# Designing a minibinder for a phosphopantetheine-binding protein

A serine in a DSL motif, the usual attachment point for phosphopantetheine in carrier proteins, marks this site. The target is a phosphopantetheine-binding protein from Terasakiella pusilla, possibly one domain of it, and the binder has 90 residues.

Target sequence: MTKQMTREEVTEFLFSKEWVPGVTLDESSLDKTFSEVGLDSLDLLNVIVEFEDELEIDIDINGEENISTLNNVIDLILRIQADPKIQQVG

Starting binder: SSSEEEEEIEAIRRLIRPVFEGFIEEIVEEVKGLSEDEIEEVLEERKEELEEELEEIAEEHPSFDARLFKKAIQLSAALLGTRVRDILSQ

Backbone model:
């Protein structure tokens, strides 16, 4: 059985971790830019890899556009877990 | 998630960050006063250049996990526009 998370579970996972010391994420963070929330753009690599580990999938970001907010990242994760074969081909 | 993987991600980020930040600074100056469409055209060209430069760095460090480095490159390219536009809006 494939591990999957609902949007609510993905969101809770994001809020539950301290990705950068001193940065707390909540509902108000979801539509802010990464700089506004205090994340370096490259801090998202840790986020993506943690979701890969949790969901046991490969998240291929090749060709992705307009990743600006945490909601965009959540949308990406939900899309990929629904059909990981298509995203991995890429 | 493992602490070895997190340490490797951190090391890759340290290699990429100065190149990524350098590209951002250059692009911000290049696109001041341009329309959204014009900015997008510049970003498309610069994403290719950034990817090429980071791929050269990855080839100089074959001891790093190639999949992690590739994800870091993809993420940098996907977020370049976000970083540039965030700075322009300040």
């Amino acid at each position: 059985m494939t591990k999957q998370m609902t949007r609510e579970e993905v969101t809770e996972f994001l809020f539950s971790k301290e990705w950068v010391p001193g940065v707390t994420l909540d509902e108000s963070s979801l539509d802010k830019t990464f700089s506004e929330v205090g994340l370096d753009s490259l801090d998202l690599l840790n986020v993506i890899v943690e979701f890969e580990d949790e969901l046991e999938i490969d998240i291929d970001i090749n060709g992705e556009e307009n990743i600006s907010t945490l909601n965009n990242v959540i949308d990406l994760i939900l899309r990929i877990q629904a059909d990981p074969k298509i995203q991995q081909v890429g | 998630s493992s602490s070895e993987e997190e340490e490797e991600i951190e090391a890759i980020r340290r290699l990429i960050r100065p190149v990524f930040e350098g590209f951002i600074e250059e692009i911000v100056e290049e696109v001041k006063g341009l329309s959204e469409d014009e900015i997008e055209e510049v970003l498309e060209e610069r994403k290719e250049e950034l990817e090429e430069e980071l791929e050269e760095i990855a080839e100089e460090h074959p001891s790093f996990d190639a999949r992690l480095f590739k994800k870091a490159i993809q993420l940098s390219a996907a977020l370049l526009g976000t970083r540039v536009r965030d700075i322009l809006s300040q």

The serine is the target's S41, in a helix that also presents L42, L44, L45 and V49. Acidic residues surround this surface, and a loop carrying I61 and I67 runs alongside. The binder meets it with helices 1 and 3.

All structures and effects here come from computation, and none from experiment. Each candidate is compared with the parent sequence, the best design so far.

## The far end of helix 3

The binder's R83 rests against the target's S41. What does R83K do?

Prediction: The mutation is tolerated, and the parent sequence stays. Lysine only grazes the target's S35 and S41, suggesting that the arginine's contact contributes little.

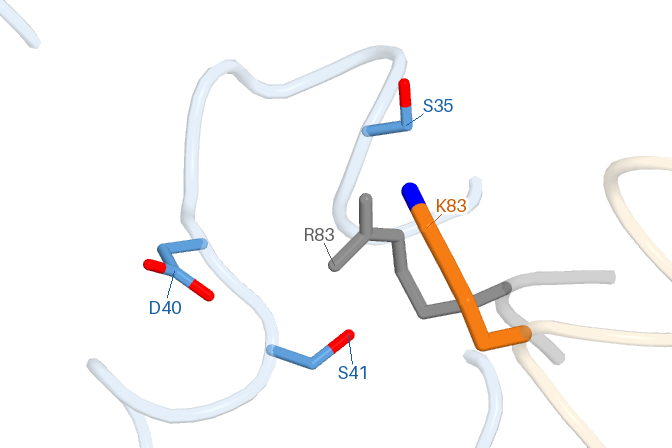
R83K near the target's S35, D40 and S41, with the old side chain gray, the new one orange and target residues blue. Throughout, dashed lines are the polar contacts of just the one model drawn; the discussion ignores those that don't recur across predictions.

The binder's T82 hydrogen-bonds to the backbone of the target's I67 and touches S68. How does T82L fare?

Prediction: No change is expected, so threonine remains. Leucine cannot make the hydrogen bond but packs against the target's I67, perhaps an even trade.

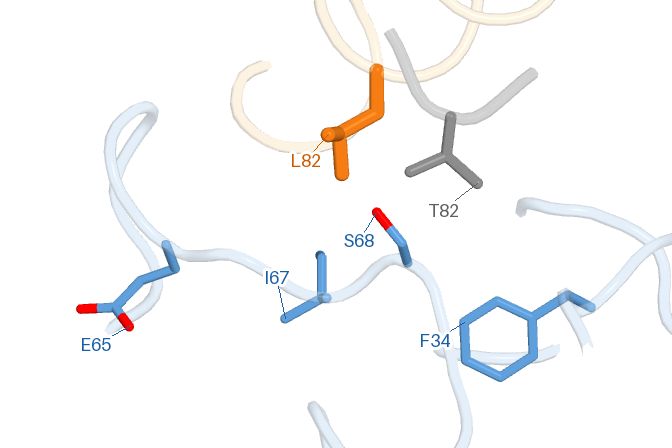
T82L with the target's F34, I67 and S68.

The binder's A78 hardly reaches the target's E64 and I67. What follows from A78V?

Prediction: This is a predicted gain, and the candidate becomes the parent sequence. Valine packs against the target's I61, E64 and I67. Its extra methyl groups probably fill space that alanine leaves empty beside the loop.

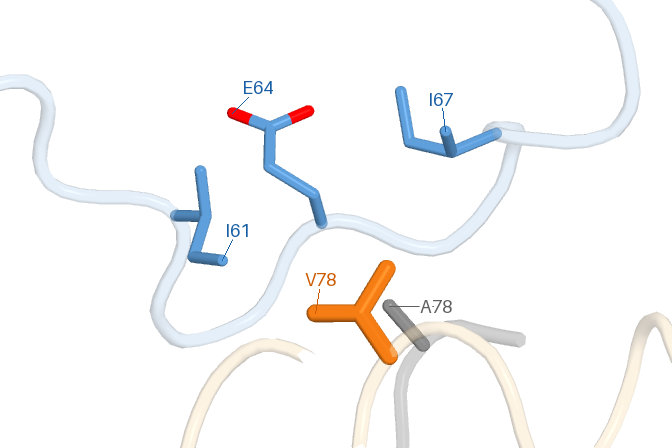
A78V with the target's I61, E64 and I67.

## Helix 3, the acidic patch and the loop

The binder's K71 forms salt bridges with the target's E52 and D58, hydrogen-bonds to the I59 backbone and lies against L45 and I48. Binder S76 brushes the target's L42, while binder L79 contacts the target's S41, L44 and I67. What happens with K71I, S76E and L79Y together?

Prediction: The combination is predicted to be severely damaging and is discarded. No reliable bound arrangement emerges, so there are no new contacts to interpret. Removing a positive charge and adding a negative one may suit this acidic target poorly, but no single mutation can be blamed.

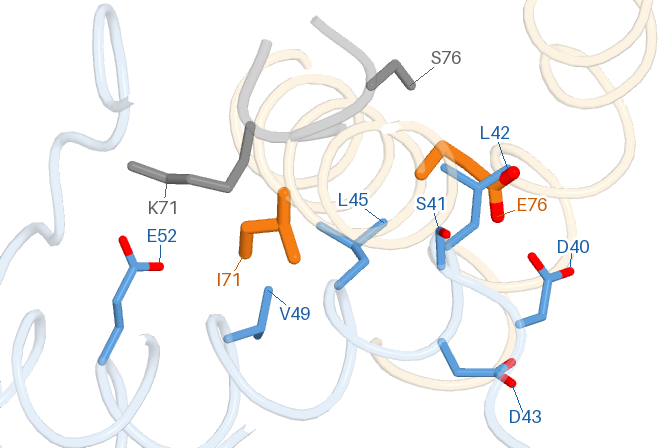
K71I and S76E laid onto the earlier design's pose, near the target's L42, L45 and E52.

What if K71M alone replaces the lysine that pairs with the target's E52 and D58?

Prediction: The candidate is expected to be a weaker binder and is dropped. Methionine packs against the target's L45, I48, I59 and I61, but makes neither the salt bridges nor the backbone hydrogen bond. Hydrophobic contact apparently cannot make up for the charged tip.

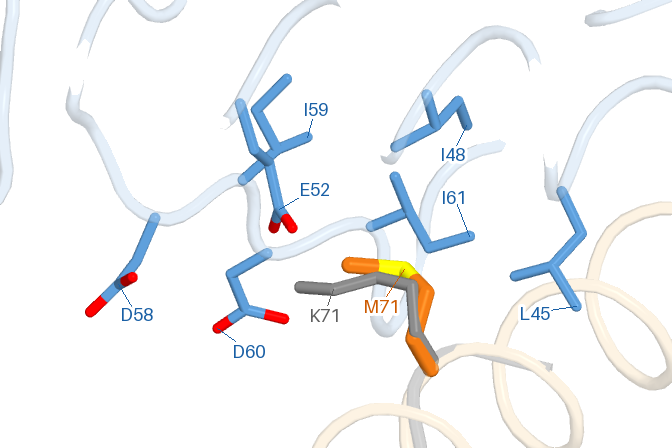
K71M with the target's L45, I48, E52 and D58.

And if K71N puts a short, polar side chain in place of that salt-bridging lysine?

Prediction: A loss is predicted here too, and K71 stays. Asparagine hydrogen-bonds to the target's E52, and the binder's K70 picks up the target's D58, yet these do not compensate. Together with methionine, this suggests that the position needs both reach and positive charge.

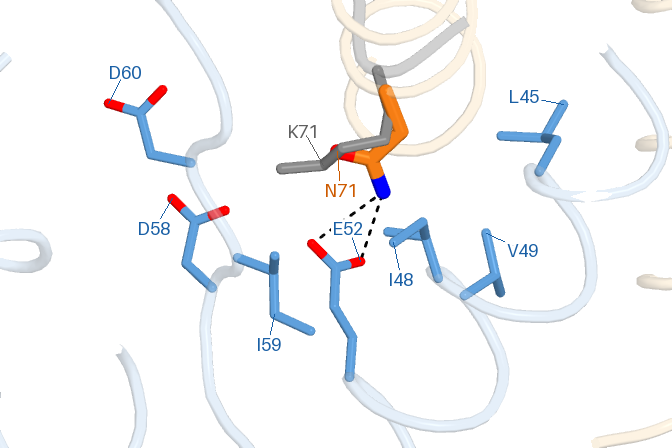
K71N with the target's E52, D58 and I59.

The binder's V78 sits against the target's I61, E64 and I67. How does V78Y compare?

Prediction: Tyrosine is predicted to be damaging, so valine is kept. The new residue hydrogen-bonds to the target's backbone at E65, N66 and I67, but no longer packs on I61. Binder I16 also loses the target's L42, and binder L79 loses the target's I67. The ring may be bulky enough to disturb neighboring packing.

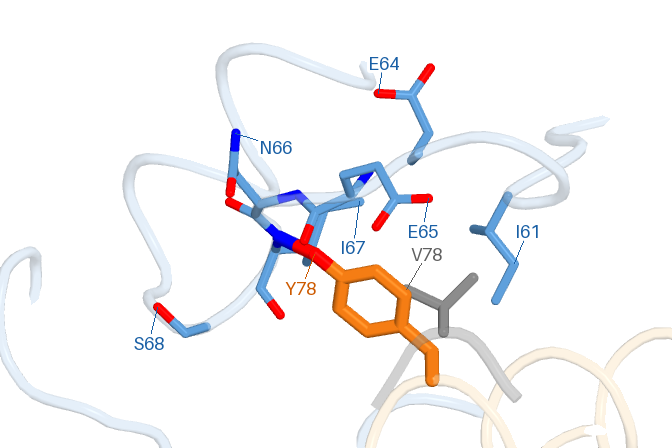
V78Y beside the target's I61 and E64 to S68.

## Helix 1 and the central hydrophobic surface

The binder's R13 lies against the target's L42 and forms a salt bridge with D43. What is the effect of R13Y?

Prediction: The mutation is tolerated but not adopted. Tyrosine packs against the target's S41, L42 and L45. That may offset the lost salt bridge, along with the one that disappears between binder R17 and target D40.

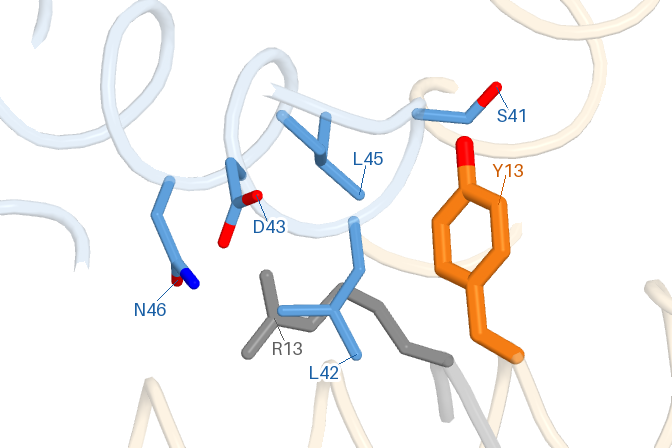
R13Y with the target's S41, L42, D43 and L45.

The binder's E6 lies close to the like-charged E50 of the target. What does E6D change?

Prediction: Binding is expected to stay about the same, and E6 remains. Aspartate is shorter but still near the target's E50, so any repulsion probably persists.

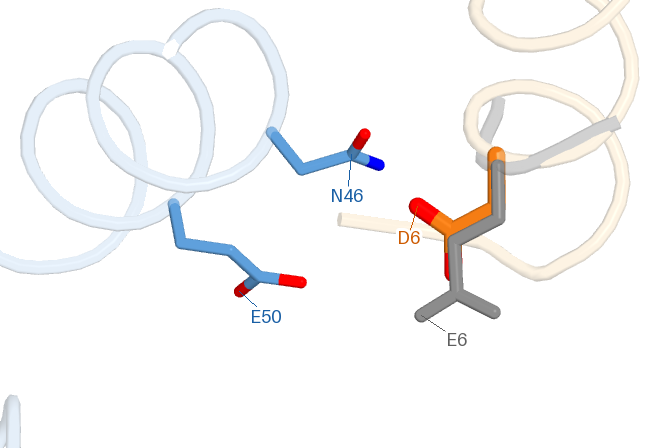
E6D with the target's N46 and E50.

The binder's E5 touches the target's V49 near D53, binder A72 touches the target's L45, and binder V78 meets the target's I61, E64 and I67. How do E5H, A72W and V78W fare together?

Prediction: The result is a large predicted loss, and the parent sequence stands. H5 still touches the target's V49, W72 reaches L42 and L45, and W78 keeps valine's partners. However, binder L79 loses the target's I67, and binder T82 loses I67 and S68. The tryptophans may push helix 3 off the loop, though the individual effects cannot be separated.

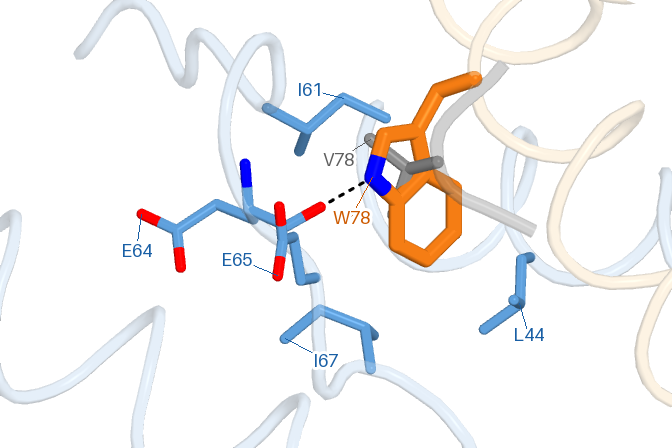
V78W with the target's I61, E64 and I67.

The binder's V78 contacts the target's I61, E64 and I67, binder L79 contacts the target's S41, L44 and I67, and binder S89 has no lasting partner. What comes of V78I, L79T and S89A?

Prediction: The set is predicted to be tolerated, and none of it is carried forward. I78 keeps valine's contacts and adds a hydrogen bond between its backbone and that of the target's I67. T79 packs only on the target's S41, and A89 stays free. A gain at 78 could be masking a loss at 79, but this candidate cannot show that.

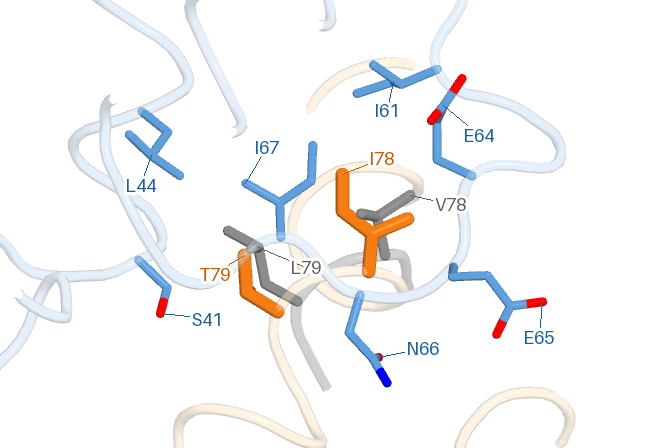
V78I and L79T with the target's S41, L44, I61 and I67.

The binder's E5 lies by the target's V49 and D53, binder E51 in helix 2 skims the target's N62, and binder L75 packs on the target's L44, L45 and I61. What about E5K, E51L and L75Q?

Prediction: This candidate is expected to be a much weaker binder and is set aside. K5 gains a salt bridge with the target's D53, and L51 makes no stable contact. Q75 keeps leucine's neighbors and hydrogen-bonds to the backbone of the target's L45. Placing a polar amide among hydrophobic side chains is a plausible cause, although it is not tested alone.

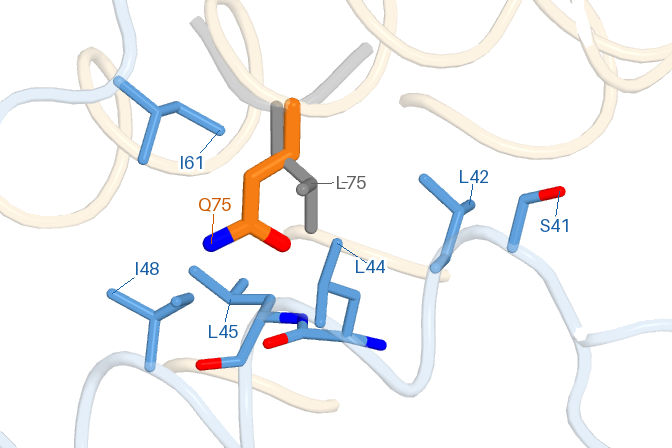
L75Q with the target's L44, L45 and I61.

## Around the serine and the neighboring loop

The binder's I16 touches the target's L42, binder F20 covers the target's S41 and L42, and binder Q74 meets the target's I61 and N62. What do I16F, F20H and Q74N do together?

Prediction: The combination is predicted to be advantageous and becomes the parent sequence. F16 packs on the target's L42, H20 keeps the old ring's contacts while hydrogen-bonding to S41, and N74 retains N62. Binder R17 also gains a salt bridge with the target's D43. A polar ring may suit the serine's hydroxyl, but the credit belongs to the set.

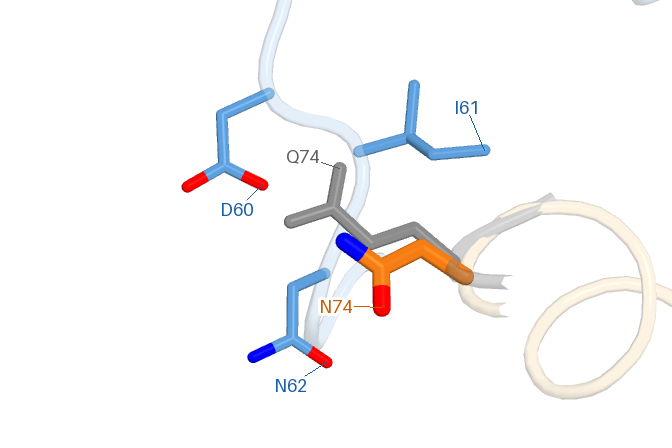
Q74N with the target's D60, I61 and N62.

The binder's N74 now rests on the target's N62. Does N74E make a difference?

Prediction: Little difference is expected, and asparagine stays. Glutamate packs on the target's I61 but brings its negative charge near D60, and these effects may cancel.

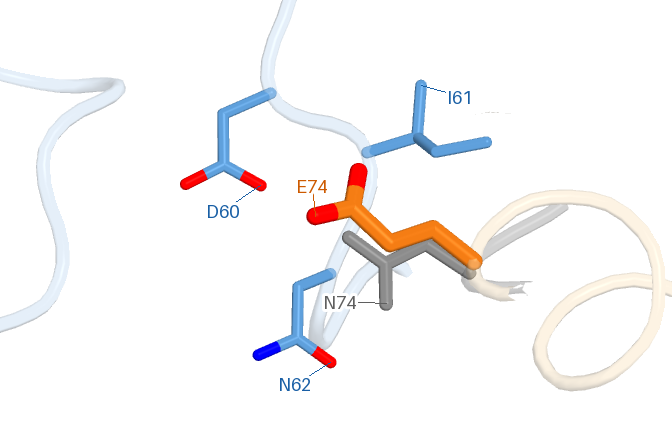
N74E with the target's D60, I61 and N62.

In this parent sequence, the binder's L79 packs against the target's F34, S41 and I67. How does L79S perform?

Prediction: It gives a predicted loss and is not kept. Serine hydrogen-bonds to the target's S41 but leaves F34 and I67, while binder T82 loses its hydrogen bond to the target's I67. The new polar contact seems a poor substitute for hydrophobic packing.

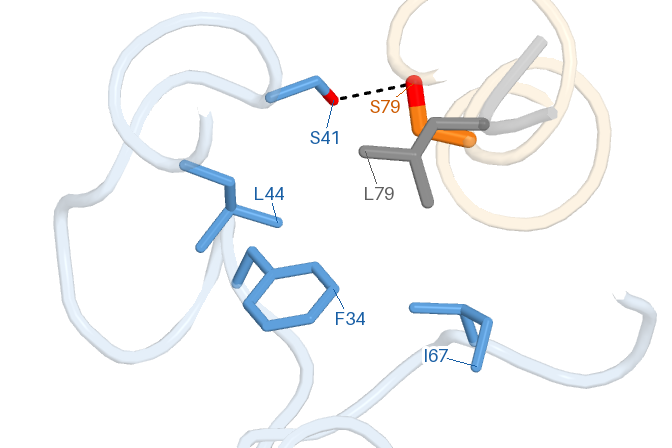
L79S with the target's F34, S41 and I67.

What if L79V replaces the leucine that touches the target's F34, S41 and I67?

Prediction: A weaker binder is expected, so leucine remains. Valine packs only on the target's S41. Being hydrophobic is apparently insufficient when the side chain is too short to reach the others.

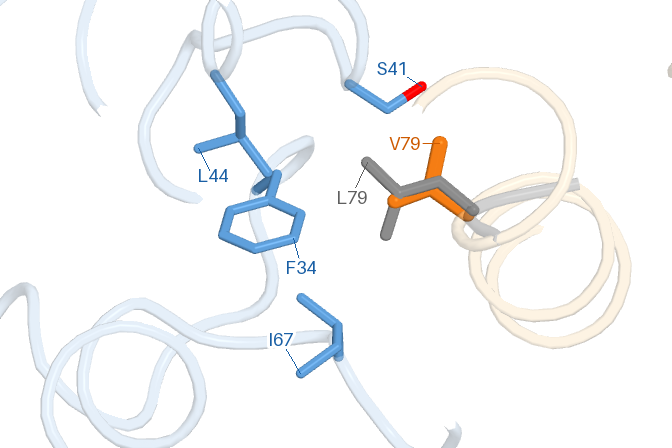
L79V with the target's F34, S41 and I67.

And how does L79T, on its own, compare with leucine against the target's F34, S41 and I67?

Prediction: Threonine is also predicted to be damaging and is passed over. It touches and hydrogen-bonds to the target's S41 but misses F34 and I67, again pointing to reach. Its earlier tolerance comes alongside V78I and S89A in a different parent sequence, so the cost may depend on context.

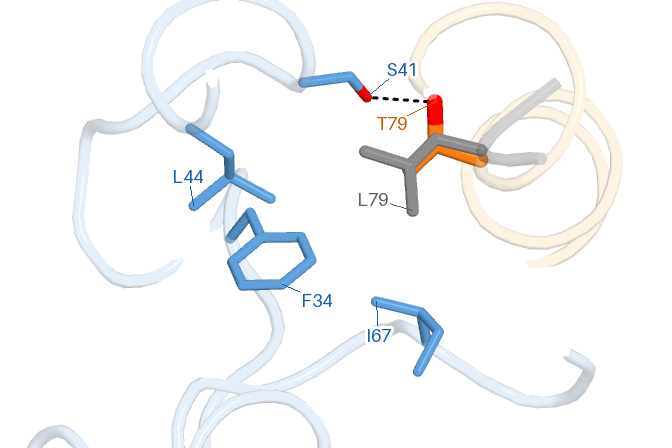
L79T with the target's F34, S41 and I67.

## Helix 1 against the target's L45 and V49

The binder's I9 packs on the target's L45 and V49. What does I9F bring?

Prediction: A large loss is predicted, and isoleucine stays. Phenylalanine keeps those contacts and adds the target's N46, so the contacts alone do not explain the result. The ring may simply fit badly.

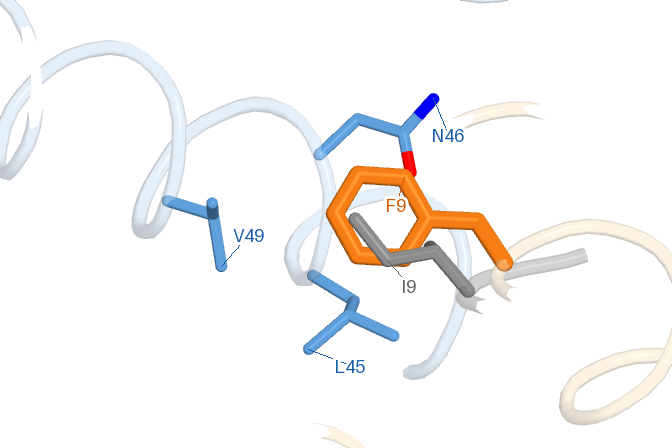
I9F with the target's L45, N46 and V49.

## What the target asks of a binder

The best design carries A78V, I16F, F20H and Q74N. It is expected to be a much stronger binder than the starting design, and its interface is modelled with confidence.

Final binder: SSSEEEEEIEAIRRLFRPVHEGFIEEIVEEVKGLSEDEIEEVLEERKEELEEELEEIAEEHPSFDARLFKKAINLSAVLLGTRVRDILSQ

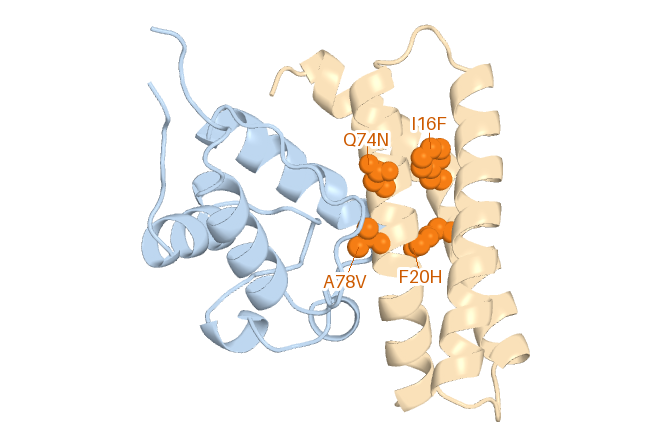
The final complex, with the target pale blue, the binder pale orange and side chains that differ from the start as orange spheres.

The predictions favor a core of well-sized aliphatic side chains. These are binder I9 against the target's L45 and V49, binder V78 against the target's I61 and E64, and binder L79 reaching the target's F34 and I67. Binder L75, on the target's L44 and L45, probably belongs with them, though that evidence comes from a combined candidate.

At the acidic rim, the predictions favor lysine at binder position 71, pairing with the target's E52 and D58. Near the target's S41 and L42, they favor binder F16 and H20, supported only as a set with N74. Binder positions 6, 13, 74, 82 and 83 accept the single mutations tried there with little predicted change.

The changes to avoid, by these predictions, are removing the charge at binder position 71, shortening the side chain at 79, and placing aromatic rings at 9 or 78. Added hydrogen bonds do not rescue the single mutations that give up this charge or packing.